# Covering a Lysine-Fringed Strand Surface: An Antibody Fv Against a T9SS Sorting Domain

The site on this target poses a mixed chemical problem. Greasy and aromatic residues (L28, Y30, L65, I67, Y75, V76) lie among lysines (K63, K73, K74, K78), with acidic D31, E33 and D72 in nearby loops. A binder has to cover the greasy surface while also answering the charges. The target was a type A sorting domain-containing protein of the T9SS from *Bacteroides cellulosilyticus*; the binder was an antibody Fv. All structures and outcomes here were computed by a structure prediction model, and none has been tested at the bench.

Binder residues carry the prefix H: (heavy chain) or L: (light chain); target residues have none. Numbering runs sequentially along each chain, not by an antibody scheme. Each variant was built on the baseline, meaning the best design so far.

Target sequence: MYRSIDINKEGNIKIKYELKQNNDISLLLYDLEGRQLFAKSAVSQLSGHYHETIQIEKQSRGKYLLIIIVGDKKYVEKIVKF

Starting design: VH: EVQLLESGGGLVQPGGSLRLSCAASGFTGDILDSTWVRQAPGKGLEWVSSINRNGSSTYYADSVKGRFTISRDNSKNTLYLQMNSLRAEDTAVYYCAKEYVSGPGLVLKTLWGRGTLVTVSS VL: DIQMTQSPSSLSASVGDRVTITCRASQSVGNVLNWYQQKPGKAPKLLIYAASNLQSGVPSRFSGSGSGTDFTLTISSLQPEDFATYYCQQDFSKPWTFGQGTKLEIK

The predicted pose of the binder on its target:
């Protein structure tokens, strides 16, 4: 799956992704203590290109875990906030 | 310390039923997928069934579809496998496994239980 | 389903040897690949997660590498307690699939 993950100057995570077919999607973000900071899910999201912003500007500098679930597949990304 | 403990295994006749339970203790992280894996004597590991984090999706190996039902009770931190119409081929040690986010290390980890033996024999 | 093929199926080696076990996926699993050690009568023990990350408490002689379809588990200096069966497992998609296992015997 095509995906692009960046953190902007404000310290917010920008996620771009493409669904080539309708699918379930979940975006989950966790901190170093294992606490879920963000969760967004959609059932049978239409094919297309999507942009999502997760606001973490008030969160500490450091590492975060982003999990993207697309149907029966999962993508695991580490994010560093400077 | 986080632990998973399976129970409900035993000896059962073909065509019978068993309900396996997997209790989690000491668990504080967010749980994603919960899974049953089995291992027949002398054989490799075989995935049996999974349930996703919110319970909305369940998945089954072809060999158990229609006979086994995975479920969970989040209030009791317990995963279940209802096994009906058991066959000799279902004889195995059944493990539960749970994916969780580990804060330290910031990783998705899998914790395994100790296993419970199911024997299907006349 | 993503098929996982391990090589070799079995291996004999001496204490102190460098041992390499490979795992091939039938389609890309990115880096979402685990390695397990299993001794008779015991549950699988996680050694390596996300292809190359060493699980806490696992000796540093264990390492993993690879991404996509080709993965390697390496034991840099074999110890007597390392005789076991080793499994790779993809956690990228359902169903989970395991390699058939590699039985490591120590001479």
């Amino acid at each position: 799956m095509y995906r692009s993950i960046d953190i902007n100057k404000e310290g917010n995570i920008k996620i771009k992704y493409e669904l080539k077919q309708n699918n379930d999607i979940s975006l989950l973000l966790y901190d170093l203590e294992g606490r879920q900071l963000f969760a967004k899910s959609a059932v049978s999201q239409l094919s297309g290109h999507y942009h999502e912003t997760i606001q973490i500007e008030k969160q500490s500098r450091g590492k975060y875990l982003l999990i993207i679930i697309v149907g029966d597949k999962k993508y695991v990304e580490k994010i560093v906030k400077f | 310390e986080v632990q998973l403990l399976e129970s409900g295994g035993g000896l059962v006749q073909p065509g019978g039923s068993l309900r396996l339970s997997c209790a989690a203790s000491g668990f504080t992280g967010d749980i994603l997928d919960s899974t049953w894996v089995r291992q027949a004597p002398g054989k490799g590991l075989e995935w049996v069934s999974s349930i996703n984090r919110n319970g909305s999706s369940t998945y089954y190996a072809d060999s158990v579809k229609g006979r086994f039902t995975i479920s969970r009770d989040n209030s009791k931190n317990t995963l279940y496998l209802q096994m009906n119409s058991l066959r000799a081929e279902d004889t195995a040690v059944y493990y539960c496994a749970k994916e969780y986010v580990s804060g330290p290390g910031l990783v998705l980890k899998t914790l395994w239980g100790r296993g419970t033996l199911v024997t299907v024999s006349s | 389903d993503i098929q996982m093929t391990q090589s070799p199926s079995s291996l004999s080696a001496s204490v102190g040897d460098r041992v390499t076990i490979t795992c091939r996926a039938s389609q890309s699993v990115g880096n979402v690949l685990n390695w397990y050690q299993q001794k008779p009568g015991k549950a699988p023990k996680l050694l390596i997660y996300a292809a190359s990350n060493l699980q806490s408490g696992v000796p540093s002689r264990f390492s993993g590498s690879g991404s996509g379809t080709d993965f390697t588990l390496t034991i840099s200096s074999l110890q007597p307690e390392d005789f076991a069966t080793y499994y790779c497992q993809q956690d990228f998609s359902k169903p989970w699939t395991f390699g058939q296992g590699t039985k490591l015997e120590i001479k």

## The CDR-L3 and CDR-H3 loops

The first variant carried L:S93Y in CDR-L3. When it was introduced into the baseline, predicted binding to the target declined sharply. L:S93 had packed against K73; the model could not place the tyrosine reliably. A plausible reading is that the bulky ring did not fit where a small serine had. The starting design remained the baseline.

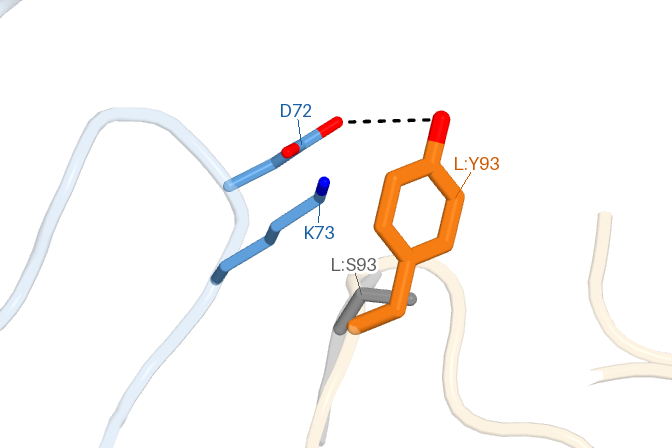
L:S93Y near target residues D72 and K73, with the old side chain in gray, the new one in orange and the target's residues in blue. These views use one predicted model apiece and draw its polar contacts as dashes; the text follows the consensus of the predictions, so the two can differ.

The next edit was H:V101E, in CDR-H3. In this variant, the binder's modelled hold on the target was far weaker. H:V101 had packed on Y30 and L65, and the glutamate had no dependable placement. Probably a negative charge suited those greasy neighbors poorly. The baseline was unchanged.

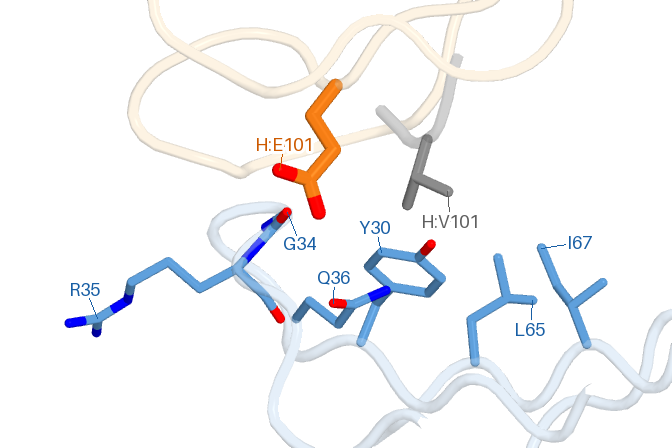
H:V101E, laid onto the earlier design's pose, near Y30, G34, R35, Q36, L65 and I67.

Two edits then came together, H:G103A in CDR-H3 and L:K94R in CDR-L3. With both in place, the binder was predicted to bind the target better. H:G103 had made only slight contact with the D31–G34 loop, whereas H:A103 packed on E33. L:R94 kept the lysine's backbone pairing with D72, and its side chain added a salt bridge to D72 and a hydrogen bond to the backbone of G71. The salt bridge of H:D33 with K74 was lost. Arginine's charge plausibly suited acidic D72, but the pair cannot be separated. This variant became the baseline.

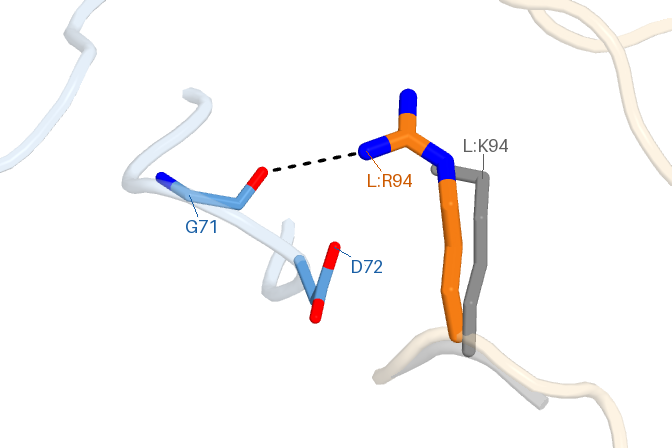
L:K94R near G71 and D72.

## Aromatic and greasy contacts across the strands

The following variant combined H:Y59A in CDR-H2 with L:F92L in CDR-L3. Where these were made, the binder's predicted affinity slipped. Residue 59 touched D72 only lightly before and after. L:F92 had packed on K73 and Y75; L:L92 packed on K74 instead, keeping its backbone pairing there. Elsewhere, H:R53 lost its packing on L28 and L:D91 its salt bridge with K74. Loss of the aromatic ring may have contributed, though neither edit was isolated. The baseline stood.

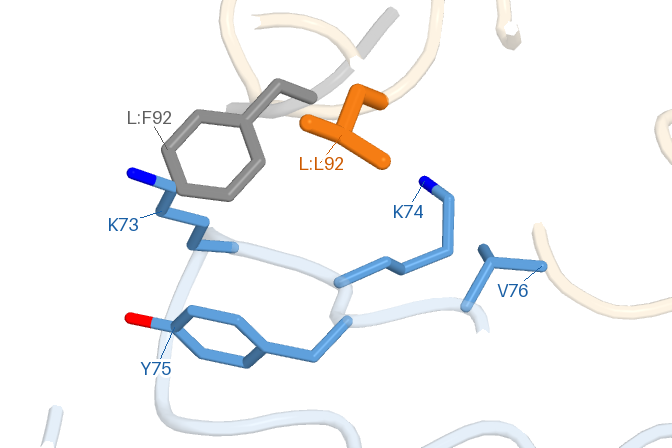
L:F92L near K73, K74, Y75 and V76.

H:L106F came next, in CDR-H3. Introduced into the baseline, it produced a predicted loss in binding. H:L106 had packed on Y30, D31, L32, K63, Y64 and L65, and the phenylalanine kept all of these but Y30. The larger, flat ring was perhaps a poorer fit than leucine. The edit was not carried forward.

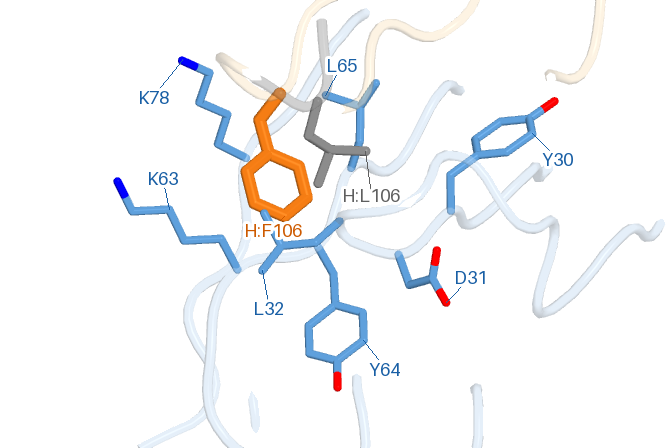
H:L106F near Y30, D31, L32, K63, Y64, L65 and K78.

In CDR-H1, the edit was H:L32I. When it was introduced into the baseline, predicted binding held about steady. The leucine had packed on I67, while the isoleucine made only light contact with L28, Y30, I69 and K74. The two side chains are alike in size and greasiness, which may be why little changed. The baseline stayed as it was.

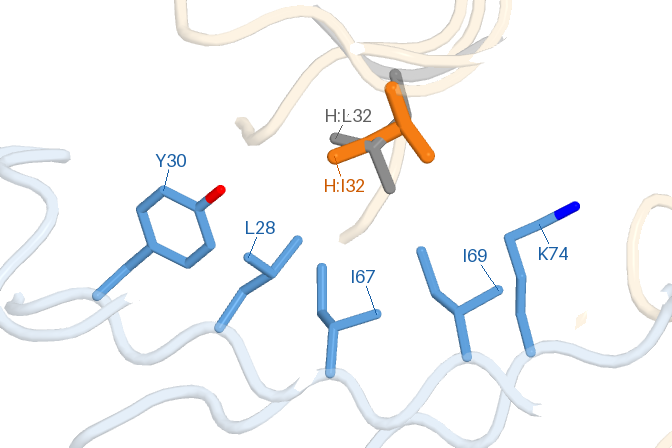
H:L32I near L28, Y30, I67, I69 and K74.

## CDR-L3 beside G71, D72 and K73

Here L:S93Y returned, now paired with L:R94V. In this variant, the binder's computed hold on the target was far weaker. L:S93 had hydrogen-bonded to K73, and L:R94 had held D72 and the backbone of G71; neither replacement could be placed with confidence. Valine cannot form arginine's salt bridge, but L:S93Y had already done badly alone, so the share due to L:R94V is unknown. The baseline was kept.

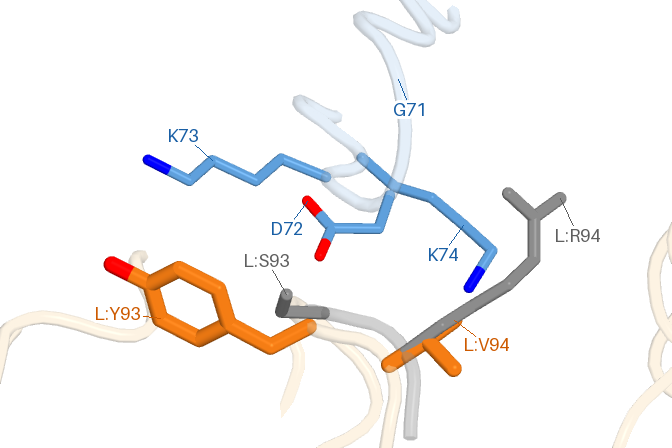
L:R94V and L:S93Y near G71, D72, K73 and K74.

L:R94Y then tested the arginine position alone. With it in place, the binder was predicted to bind the target much worse. The tyrosine kept the backbone pairing and packing with D72 but lost the salt bridge and the hydrogen bond to the backbone of G71. H:D33 regained its salt bridge with K74, while L:D91 lost its own. The likeliest reason is that a neutral ring could not replace arginine's charge. The baseline did not move.

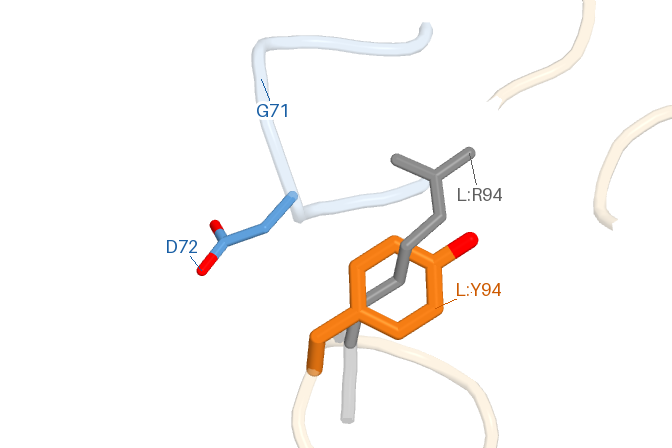
L:R94Y near G71 and D72.

## CDR-H3 along K74, V76 and K78

The next pair, H:G105Q and H:L108K, lay in CDR-H3. Where these were made, the binder's predicted affinity climbed. H:G105 had only grazed K78; H:Q105 hydrogen-bonded to it through its own backbone. H:L108 had packed on K74, and H:K108 packed on both K74 and V76. H:D33 regained its salt bridge with K74. Lysine beside lysine is not an obvious charge match, but its long hydrocarbon chain could have helped cover V76. The edits arrived together, so neither earns the credit alone. This variant became the baseline.

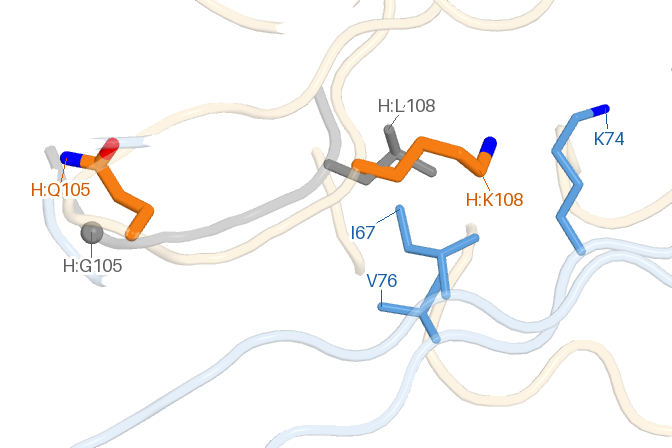
H:L108K and H:G105Q near I67, K74 and V76.

H:P104T was then combined with L:F92L. Introduced into the baseline, the pair produced a predicted loss in binding. Residue 104 brushed L32 both before and after. L:L92 kept its backbone pairing with K74 and its packing on Y75 but no longer packed on K73 or K74. The backbone hydrogen bond from H:Q105 to K78 also disappeared. The smaller, non-aromatic side chain may have covered less, though the pairing leaves this open. The baseline was retained.

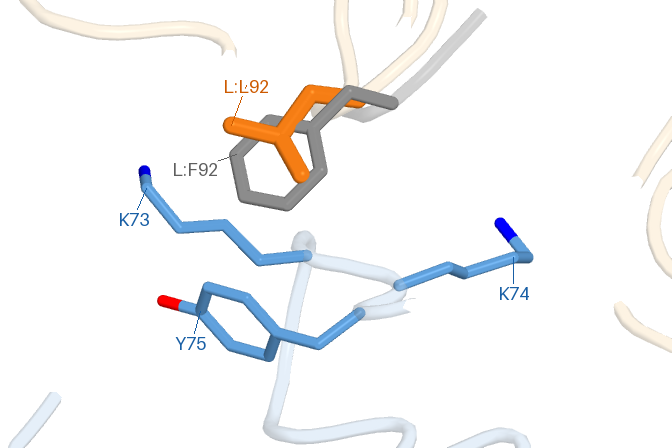
L:F92L near K73, K74 and Y75.

H:L106S followed as a single edit. When it was introduced into the baseline, predicted binding declined sharply. The leucine had packed on L32, K63, Y64 and L65; the serine had no trustworthy placement. A small polar side chain probably could not replace that greasy cover. The baseline remained.

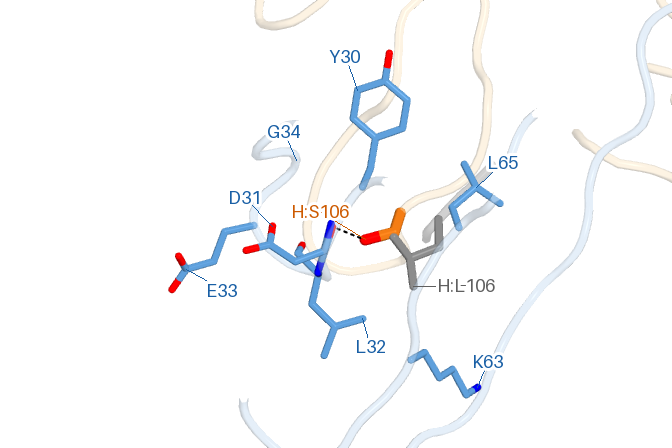
H:L106S near Y30, D31, L32, E33, G34, K63 and L65.

H:L106I was next, alongside L:F92L. In this variant, the binder's modelled hold was far weaker. Neither new side chain was confidently placed, so the contacts do not show which edit did more harm. The baseline was unchanged.

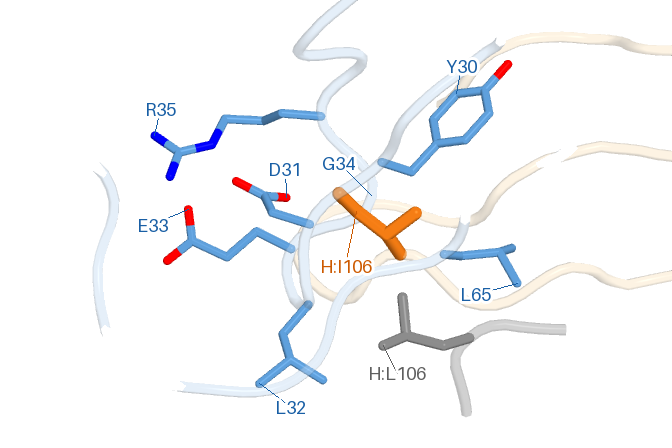
H:L106I, laid onto the earlier design's pose, near Y30, D31, L32, E33, G34, R35 and L65.

## CDR-L1 and CDR-H1 at the flanks

In CDR-L1, the edit was L:V32D. With it in place, the binder was predicted to bind the target better. The valine had packed on V76, while the aspartate only lightly touched K74 and V76. The backbone hydrogen bond from H:Q105 to K78 was lost. Perhaps a polar side chain suited this spot beside a lysine better than a greasy one. This variant became the baseline.

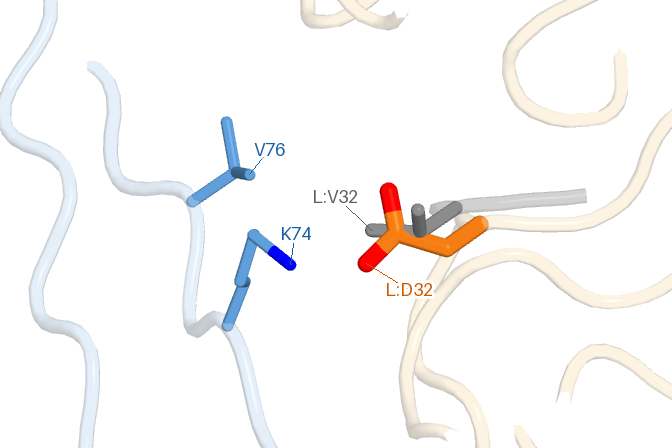
L:V32D near K74 and V76.

H:D30Q in CDR-H1 was then joined with L:D32T. Where these were made, the binder's predicted affinity was roughly preserved. H:D30 had hydrogen-bonded to Y30 and Q36 and packed on Y30; the glutamine kept only the packing. L:T32 packed on V76, and H:Q105 regained its backbone hydrogen bond to K78. Gains and losses may have offset each other. The baseline stayed in place.

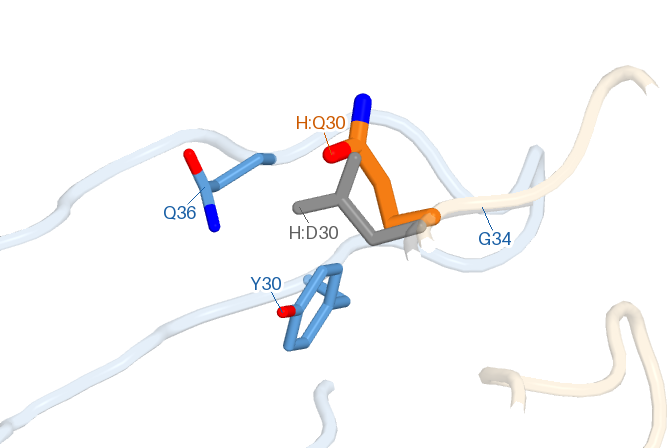
H:D30Q near Y30, G34 and Q36.

## CDR-L3 and CDR-H3 revisited

L:F92I and L:S93D were introduced together, and produced a large predicted loss in binding. The isoleucine kept its backbone pairing and packing with K74 but lost K73 and Y75. The aspartate formed a salt bridge with K73, yet serine's hydrogen bond to the backbone of D72 was gone, as was the salt bridge between L:R94 and D72. Placing another acid near D72 may have been costly. The baseline was kept.

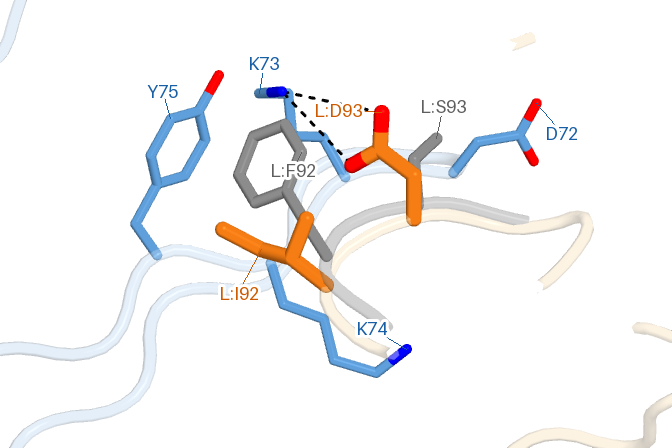
L:F92I and L:S93D near D72, K73, K74 and Y75.

H:L106P was paired with L:R94L. When both were introduced into the baseline, predicted binding declined sharply. The proline lost the packing on K63 but kept L32, Y64 and L65, and gained D31. L:L94 kept only the backbone pairing with D72. An uncharged leucine could not supply arginine's salt bridge, though the proline's share is unresolved. The baseline held.

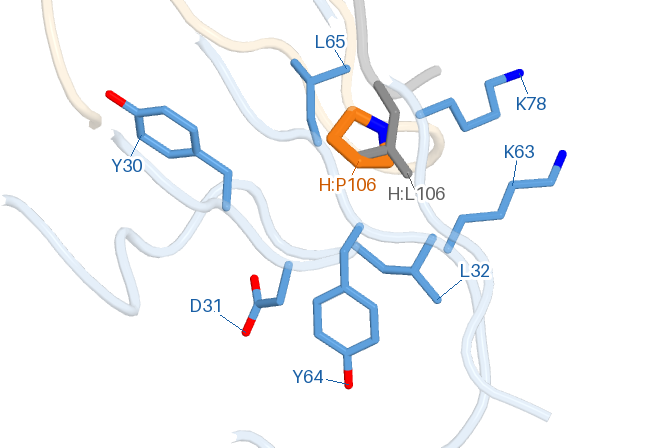
H:L106P near Y30, D31, L32, K63, Y64, L65 and K78.

The next variant carried H:P104G and L:F92I, and its computed hold on the target was far weaker. Residue 104 still only brushed L32. L:I92 kept its backbone pairing with K74 but lost all its packing on K73, K74 and Y75. Losing that aromatic cover is a plausible cause, not an isolated one. The baseline was unchanged.

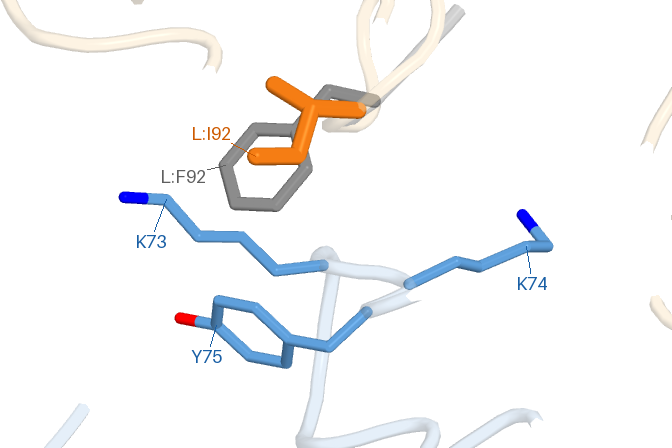
L:F92I near K73, K74 and Y75.

L:S93A was made alone. With it in place, the binder was predicted to bind the target about the same. The serine's hydrogen bonds to K73 and to the backbone of D72 gave way to packing on K73. Those bonds perhaps added little overall. The baseline stayed as it was.

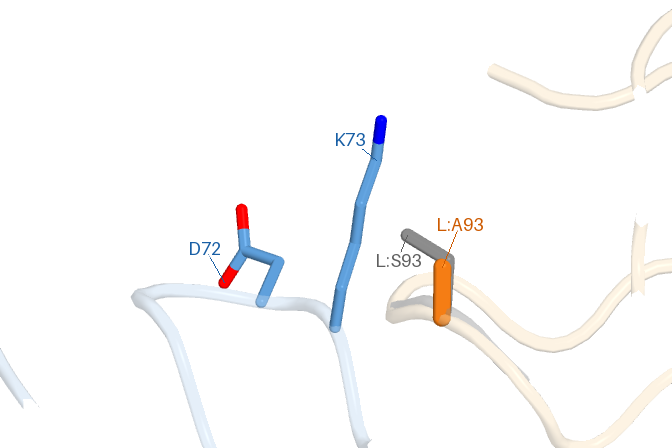
L:S93A near D72 and K73.

## The final interface and what this target wants

The overall best was the variant that introduced L:V32D, which also carried H:G103A, H:G105Q, H:L108K and L:K94R. It was predicted to bind far better than the starting design.

Final design: VH: EVQLLESGGGLVQPGGSLRLSCAASGFTGDILDSTWVRQAPGKGLEWVSSINRNGSSTYYADSVKGRFTISRDNSKNTLYLQMNSLRAEDTAVYYCAKEYVSAPQLVKKTLWGRGTLVTVSS VL: DIQMTQSPSSLSASVGDRVTITCRASQSVGNDLNWYQQKPGKAPKLLIYAASNLQSGVPSRFSGSGSGTDFTLTISSLQPEDFATYYCQQDFSRPWTFGQGTKLEIK

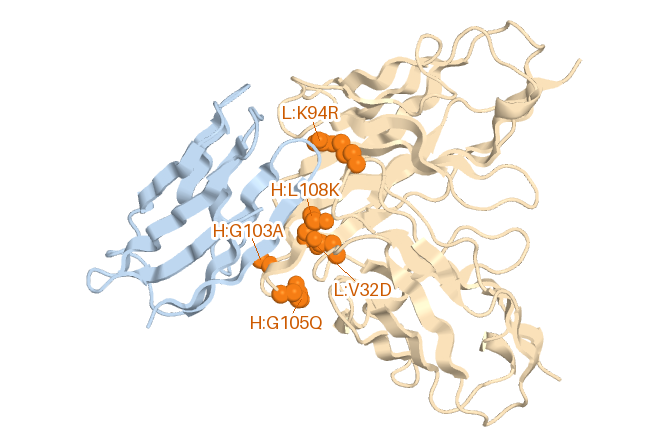
The whole final complex, with the target in pale blue, the binder in pale orange and the side chains that differ from the start as orange spheres.

The predictions favor leucine at H:106, covering L32, K63, Y64 and L65: phenylalanine and serine each did worse alone, and isoleucine and proline did much worse in company. They also favor a greasy side chain at H:101, near Y30, and warn against an acid there.

On the light chain, they favor arginine at L:94, facing D72 and G71. Tyrosine failed there alone, and valine and leucine failed in pairs. An aromatic at L:92 looks valuable over K73, K74 and Y75, but every replacement was tested alongside another edit, so that lesson is tentative. Position L:93 seems to need something small: serine and alanine were comparable, whereas tyrosine did much worse.

Around K74, the final model used H:D33 and H:E99 as acidic partners, though neither was varied. Aspartate was preferred to valine at L:32, and threonine held level there alongside H:D30Q. The gains from H:Q105 with H:K108, and from H:A103 with L:R94, belong to the pairs until each edit is tested alone.